# An antibody Fv against the helical face of a plasmid stabilization protein

The surface this antibody Fv covers is mostly helical and lies near the N-terminus of its target, a plasmid stabilization protein from Bacteroidota. Two helical stretches, joined by a short loop, present small hydrophobic side chains among charged ones. All structures and binding outcomes described here are computational predictions, and none comes from an experiment.

Target sequence: MQIEVYSSFVRDSKKLPATIKVDIAEAISLMQTAKTFSDIPRVKAMQGGKKAKNAYRMRIADYRICFFFRNENIELVRVLPRKEVYKVFP

Starting design: VH: QVQLQQPGAELVKPGASVKMSCKASGYTSTFYFITWVKQRPGQGLEWIGDILMDAGFTNYNEKFKSKATLTVDTSSSTAYMQLRSLTSEDSAVYYCARSPNFFFYLFDNRAYWGQGTSVTVSS VL: DIVLTQSPVSLAVSLGQRATISCRASESLQYRSYIFMYWYQQKPGQAPKLLIYRASNLESGIPARFSGSGSRTDFTLTIHPVEADDVATYYCQQVFSDNPTFGGGTKLEIK

Predicted structure:
């Protein structure tokens, strides 16, 4: 799968503990090597109607990788604590 | 070929500020951090902070938060460090580097260093 | 902050012999198989130069007589055989925390 990374994802990731950064790097590797979107583990669609269209989250411990899946591309937007996801993303 | 270009020397007066540059060349992307490191004569290396070239997000060593300000001009691939309220303790060589960043490219270990800017604070 | 303690502060080694430089971290620098420890060489008047990344991986263009080992808190840089070109100060660095710190340095001389 093709992956695009937003600057906001980089900012969010930089502040995280090194252990979570390693887990995120491995999750990105899973996304890159996945043949189909459904092969990516621990993914759930965001709820919220039109604004949540193509929006997903992937579980990484107490954090969530927040991304869009559009045109066969993954767009990494945020990585947030679980309880903060719906406050900010989408 | 990746290079980081820094001015060689700055002579400044106590109490003044200095702004030094670090121009990156040979990169095809702006998704990397520029790190700043201080080295006083005959002494070891101290991490000052880093900045994302793409968007200017900064991280600072708490020791340097009141001394240094990091900025970037993404269009020219140039990072800047401004040191304020200069004293003799600020006389040092200041390096910029692309430090190891495991997050991009899954453990990017490339460490490219500029040749350093020698700052001398004259009394 | 993670403190890196290098030993010795300086050493003198005969040409062709082995130099051993230690770096001990105040906290583990390892998570799973990943180790966030780096070694640099700095010659007078020059910028630091990367030798070893992630504790044991030799950087491209660095002679095979340099090697790194260790895990968690205890790390070693080994130079064997020592050559005249190796006269320098050697630094370890951790990037595990959000304040990457350096060791105090180890000066290598030829005796």

Binder residues are marked HC for the heavy chain or LC for the light chain, and unmarked residues belong to the target. Numbering runs sequentially along each chain. Each mutant is built on and compared with the reference, the best design so far, which is initially the starting design.

## HC L106→R

HC L106→R, in CDR-H3, is strongly disfavored by the calculation. The leucine rests against target A25, whereas the mutant cannot be placed reliably on the target, so its contacts are unknown. A long, positively charged side chain may be hard to accommodate beside this small nonpolar residue. The leucine stays.

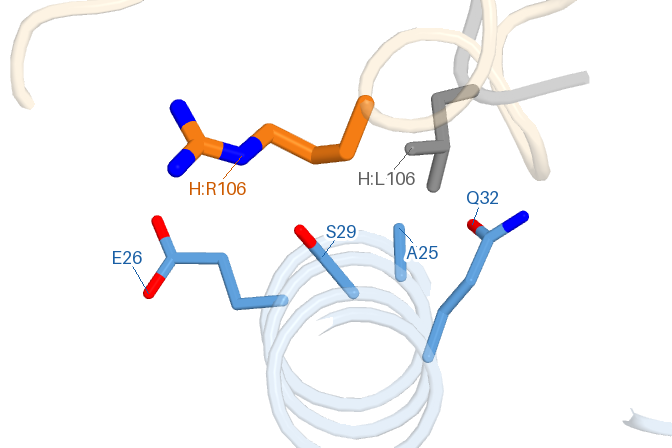
HC L106→R, with the old side chain in gray, the new one in orange, and target A25, E26, S29 and Q32 in blue. In every panel, a dashed line is a polar contact in that particular model; the description keeps to bonds found in a majority of the models.

## LC R32→N

With LC R32→N in CDR-L1, the design is less likely to bind, by the model. Arginine forms salt bridges with target D23 and E26, while the shorter, neutral asparagine holds neither. The salt bridge from HC D50 to target K14 also disappears, so the cost may extend beyond the acidic patch.

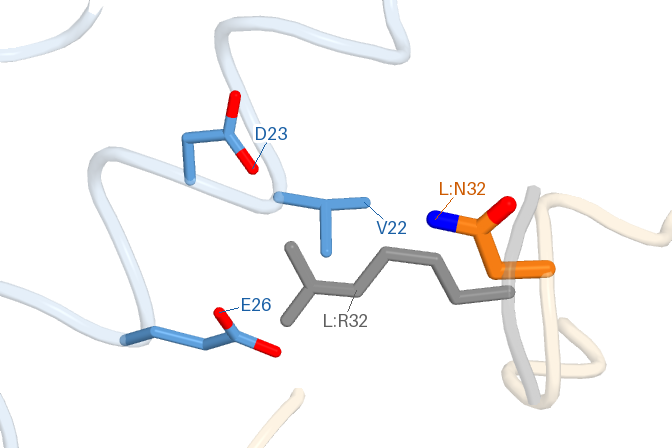
LC R32→N beside target V22, D23 and E26.

## HC F31→W

HC F31→W, in CDR-H1, is expected to reduce affinity. Phenylalanine lies against target V10, but tryptophan meets V5 instead. HC F107 gains a contact with target Q32, while HC F33 and HC D50 both lose target K14. The larger ring seems to shift the binder away from that lysine.

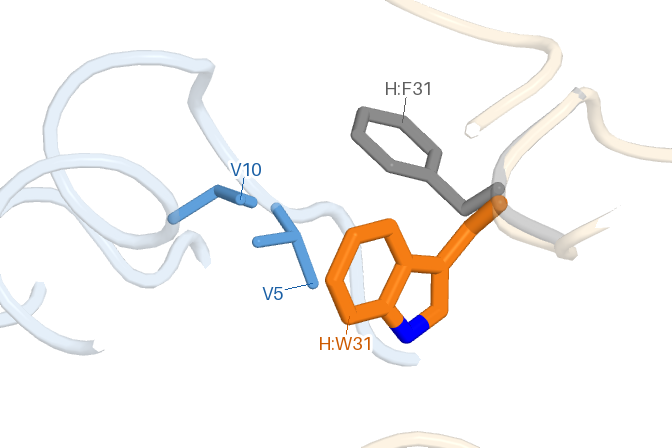
HC F31→W with target V5 and V10, the old binder superimposed on the new pose.

## HC F33→I

The calculation disfavors HC F33→I, also in CDR-H1. The phenyl ring touches both target V10 and K14, and isoleucine makes no lasting contact. CDR-H2 gains contacts with target S7 and V10, but CDR-H3 loses them with V10, I24 and I28. A short, branched side chain probably cannot fill the ring's space.

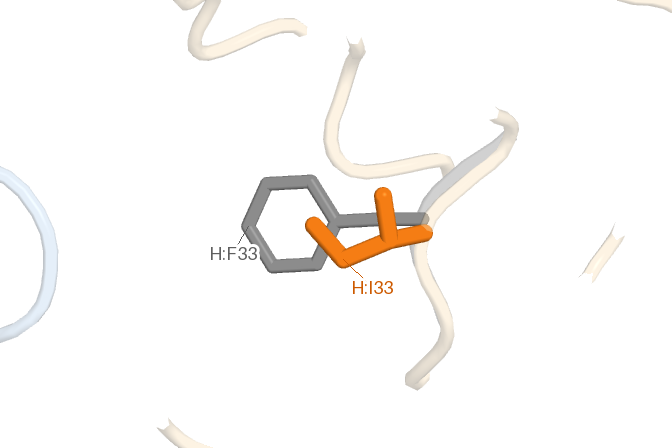
HC F33→I, with the old binder overlaid on the new pose and no target residue close enough to draw.

## HC D50→S

HC D50→S, in CDR-H2, makes binding less likely in the model. Aspartate pairs with the charge of target K14, whereas serine finds no stable partner. HC F33 also comes away from target V10 and K14, and HC L52 from V10. Despite new contacts elsewhere, the result suggests that the salt bridge helps seat the surrounding hydrophobic residues.

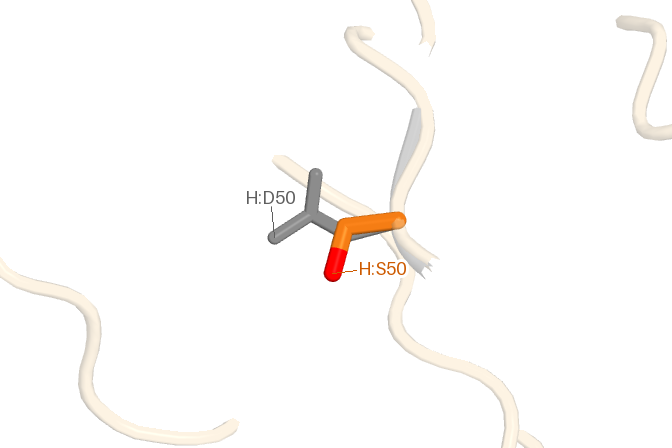
HC D50→S, with the old binder laid over the new pose and no target residue within drawing range.

## HC F33→L

Lower affinity is expected from HC F33→L. Leucine remains hydrophobic but keeps neither of the ring's contacts with target V10 and K14. HC N59, HC F103 and HC F104 each lose a contact too. Hydrophobicity alone appears insufficient at this position.

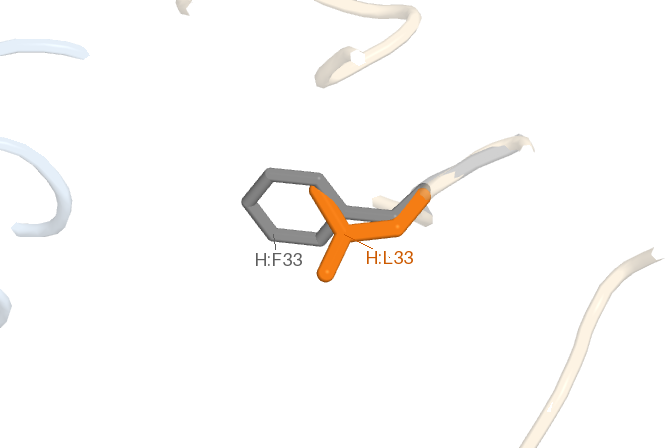
HC F33→L in an overlay of the old binder on the new pose, with no target residue near enough to show.

## HC F33→Q

HC F33→Q is disfavored by the calculation. The flexible, polar glutamine holds neither target V10 nor K14, and new CDR-H3 contacts with target E26 and Q32 do not compensate. Together with isoleucine and leucine, this points to a need for the broad, flat ring. The starting design remains the reference.

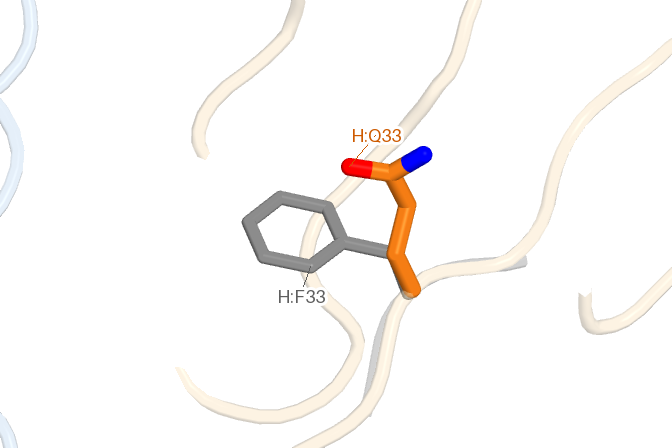
HC F33→Q, with the old binder superimposed on the new pose and no target residue in drawing range.

## HC R110→L

HC R110→L, in CDR-H3, is expected to enhance affinity. Neither side chain has a steady contact with the target. Elsewhere, HC F103 trades target I24 for V5, LC F36 gains target A18, and HC N59 and HC F102 each lose a contact. An indirect effect on loop shape is possible, but the contacts do not explain the gain. The change is carried forward.

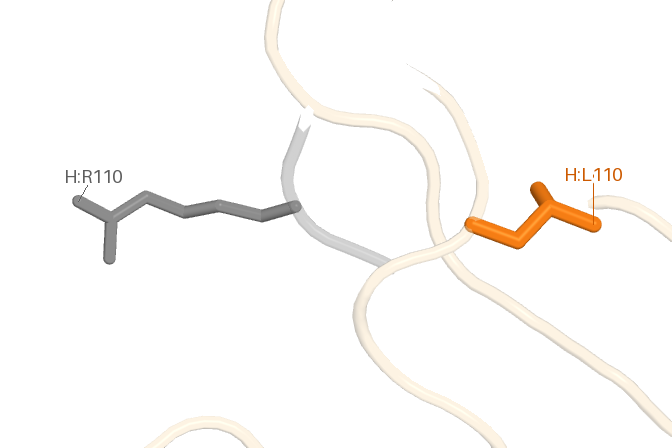
HC R110→L, with the old binder overlaid on the new pose and no target residue close enough to appear.

## HC A55→D

HC A55→D, in CDR-H2, leaves predicted binding about the same. Alanine only grazes target S7, while aspartate forms a salt bridge with R11, and HC D54 adds a hydrogen bond to S7. However, HC F57 loses target S7, and HC F103 loses V5 and I28. Gains and losses may cancel, and the change is not kept.

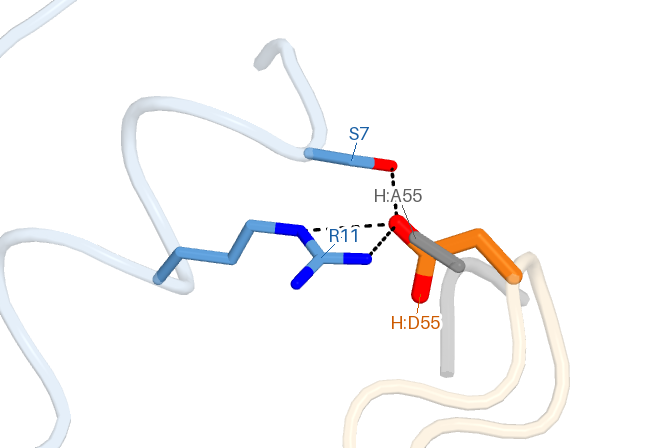
HC A55→D next to target S7 and R11.

## HC D50→Y

The HC D50→Y mutant is less likely to bind, by the model. Tyrosine still reaches target K14, but packing replaces the salt bridge, and a new backbone hydrogen bond between HC Y105 and K14 does not make up for it. Since both a small and a large neutral residue fall short, the negative charge is probably what matters.

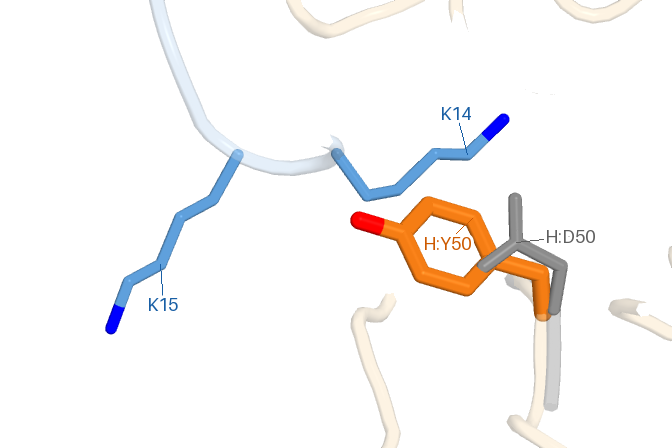
HC D50→Y beside target K14 and K15.

## HC F57→D

The calculation is essentially indifferent to HC F57→D in CDR-H2. Phenylalanine lies across target S7 and R11. Aspartate gives up S7 but stays against R11 and forms a salt bridge with it, while HC D54 hydrogen bonds to S7. This arginine seems to accept either a ring or an acid. The reference keeps phenylalanine.

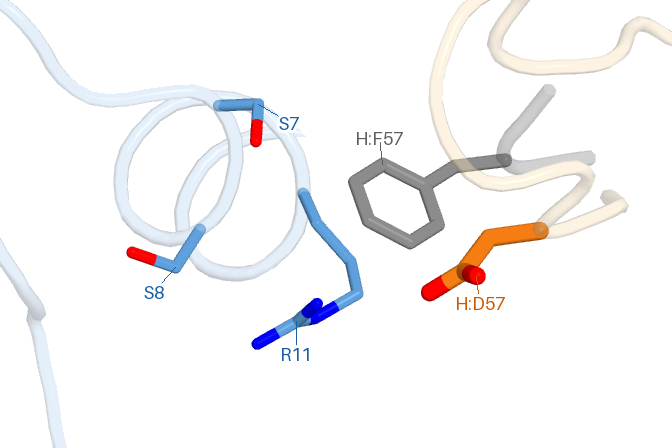
HC F57→D with target S7, S8 and R11.

## LC R32→Y

LC R32→Y is expected to reduce affinity. The salt bridges to target D23 and E26 vanish, and tyrosine establishes nothing lasting in their place. As with asparagine, a side chain that can hydrogen bond appears to be a poor substitute for a positive charge at this acidic patch.

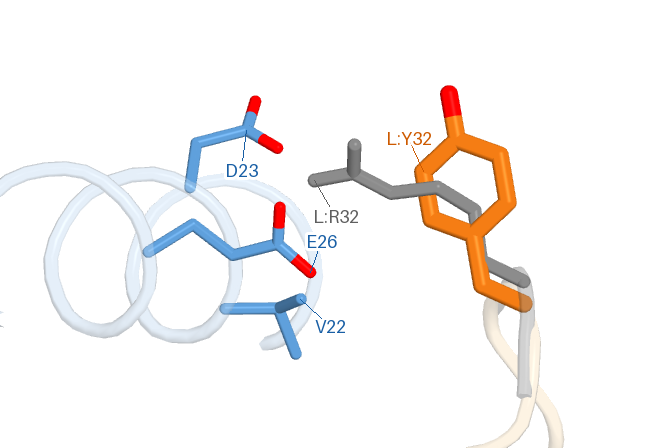
LC R32→Y near target V22, D23 and E26.

## LC D98→N

The calculation favors LC D98→N in CDR-L3. Aspartate has no stable target contact, but asparagine hydrogen bonds to the backbone of target K15 and L16, rests against K15, and hydrogen bonds to K21. An amide can donate hydrogen bonds to backbone carbonyls, which a carboxylate cannot, and this likely explains the gain. The mutant becomes the reference.

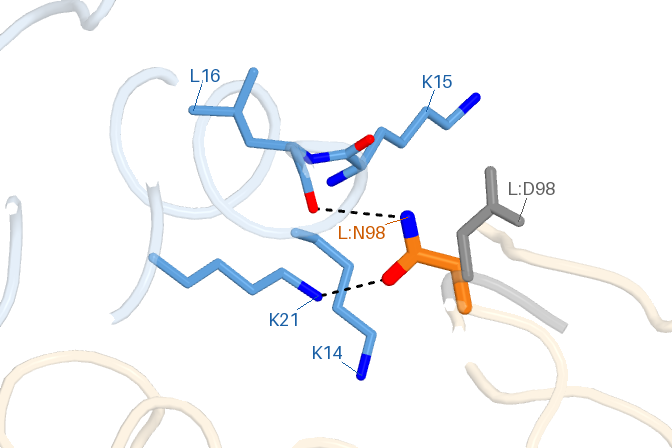
LC D98→N among target K14, K15, L16 and K21.

## HC F33→L, LC R32→A and LC F96→Y

Together, HC F33→L, LC R32→A and LC F96→Y make the design less likely to bind, by the model. HC L33 keeps target K14 but loses V10, and LC A32 gives up the salt bridges to target D23 and E26. In CDR-L3, LC Y96 covers target A18 as phenylalanine does. Earlier single changes cast suspicion on the first two, though this mutant cannot apportion the cost. None is kept.

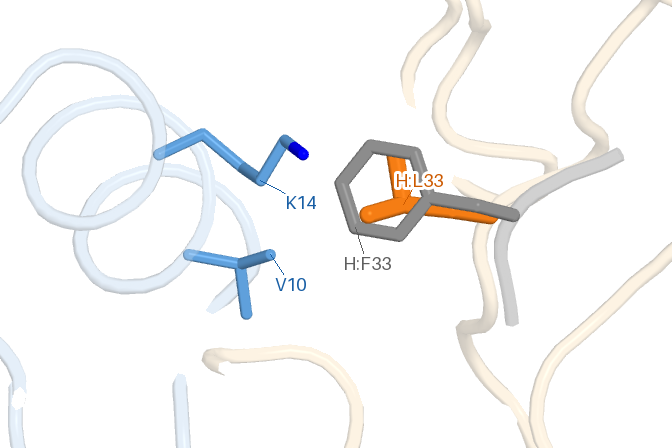
HC F33→L with target V10 and K14.

## HC T30→K, HC F31→L and HC Y105→F

The combination of HC T30→K, HC F31→L and HC Y105→F is expected to enhance affinity. HC position 30 has no steady contact before or after. HC F31 touches target V5, Y6 and S7 in the current reference, and leucine touches V5, S7 and V10. In CDR-H3, HC F105 settles against target S13, where tyrosine has no lasting contact.

A smaller side chain near the valines and a less polar ring may both help, but no change is tested alone. All three are carried forward.

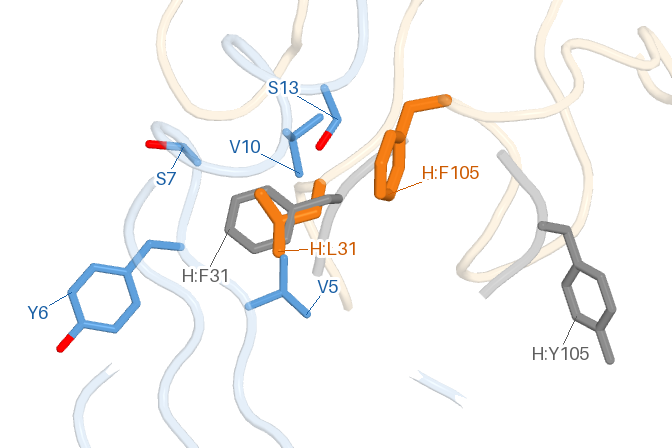
HC F31→L and HC Y105→F with target V5, Y6, S7, V10 and S13.

## HC F104→Y, LC R32→K and LC F96→Y

Predicted binding is about level after HC F104→Y, LC R32→K and LC F96→Y. Neither ring at HC position 104 steadily engages the target. LC K32 preserves the salt bridges to target D23 and E26, LC Y96 stays on A18, and LC Y31 gains a hydrogen bond to D23. Conserving charge and aromatic shape seems sufficient, although opposing effects could be hidden. The reference is unchanged.

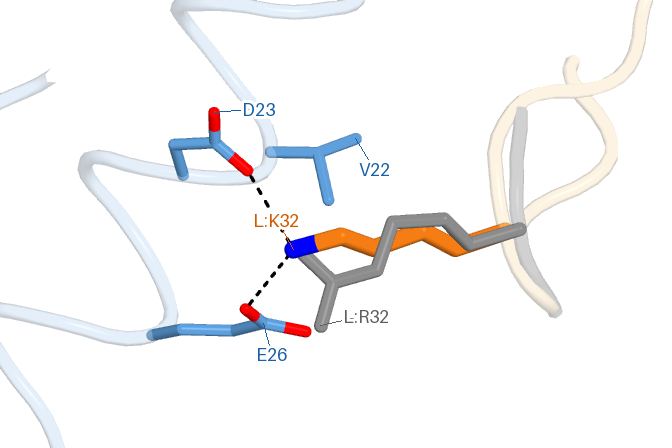
LC R32→K beside target V22, D23 and E26.

## LC F96→L

LC F96→L is disfavored by the calculation. Both side chains sit against target A18, so the contacts alone do not account for the difference. A ring may cover the alanine more fully, which would fit the apparent tolerance of tyrosine in the preceding mutant. Phenylalanine stays.

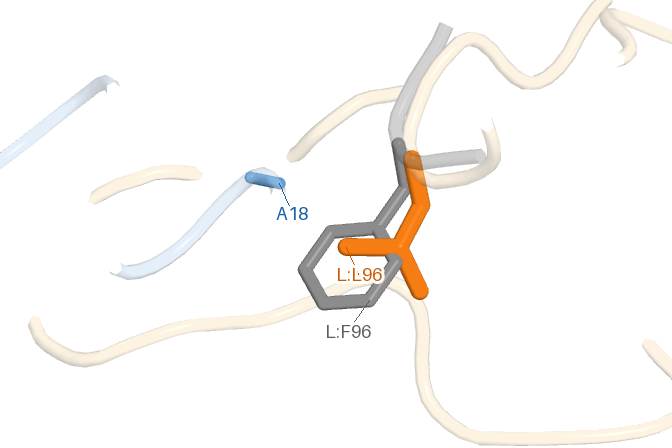
LC F96→L against target A18.

## HC L106→Q

With HC L106→Q, the design is about as likely to bind as the reference, by the model. Leucine touches target K21 and A25, and glutamine holds neither. HC F102 replaces HC F105 on target S13, HC D108 loses a salt bridge to K14, and LC Y31 gains a hydrogen bond to D23. Leucine's packing thus looks dispensable here, and arginine's penalty in the starting design may reflect its charge or length. The change is not kept.

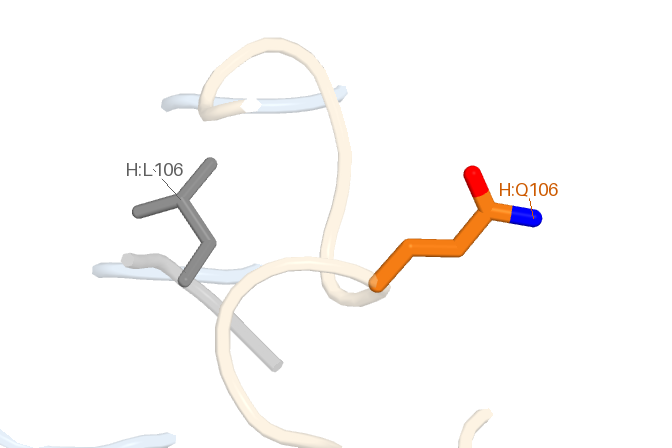
HC L106→Q, with the old binder laid over the new pose and no target residue near enough to draw.

## The final design

The best design carries HC T30→K, HC F31→L, HC Y105→F, HC R110→L and LC D98→N. The calculation strongly favors it over the starting design, and its interface is predicted with confidence.

Final sequences: VH: QVQLQQPGAELVKPGASVKMSCKASGYTSKLYFITWVKQRPGQGLEWIGDILMDAGFTNYNEKFKSKATLTVDTSSSTAYMQLRSLTSEDSAVYYCARSPNFFFFLFDNLAYWGQGTSVTVSS VL: DIVLTQSPVSLAVSLGQRATISCRASESLQYRSYIFMYWYQQKPGQAPKLLIYRASNLESGIPARFSGSGSRTDFTLTIHPVEADDVATYYCQQVFSNNPTFGGGTKLEIK

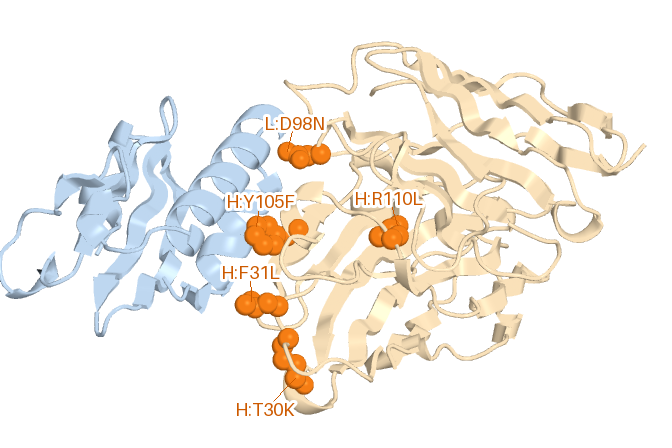
The whole final complex, with the target in pale blue, the binder in pale orange, and side chains that differ from the start as orange spheres.

## What this target wants from a binder

The predictions favor complementary charges at two sites: an acid at HC position 50 for target K14, and a base at LC position 32 for target D23 and E26. Arginine serves as that base, and lysine appears acceptable. Between these sites, they favor an amide at LC position 98, where it can hydrogen bond to the backbone of target K15 and L16.

They also favor aromatic rings at HC position 33, over target V10 and K14, and at LC position 96, over target A18. Leucine is preferred to arginine at HC position 110 despite making no steady contact. HC L31 and HC F105 are supported only as a set with HC K30. LC Y31, LC Y34 and LC F36 surround target V22, but their importance is untested.

The changes to avoid, by the model, are neutralizing either charged position, replacing either ring with a nonaromatic side chain, tryptophan at HC position 31 and, above all, arginine at HC position 106. Adding a salt bridge to target R11 brings no clear predicted gain.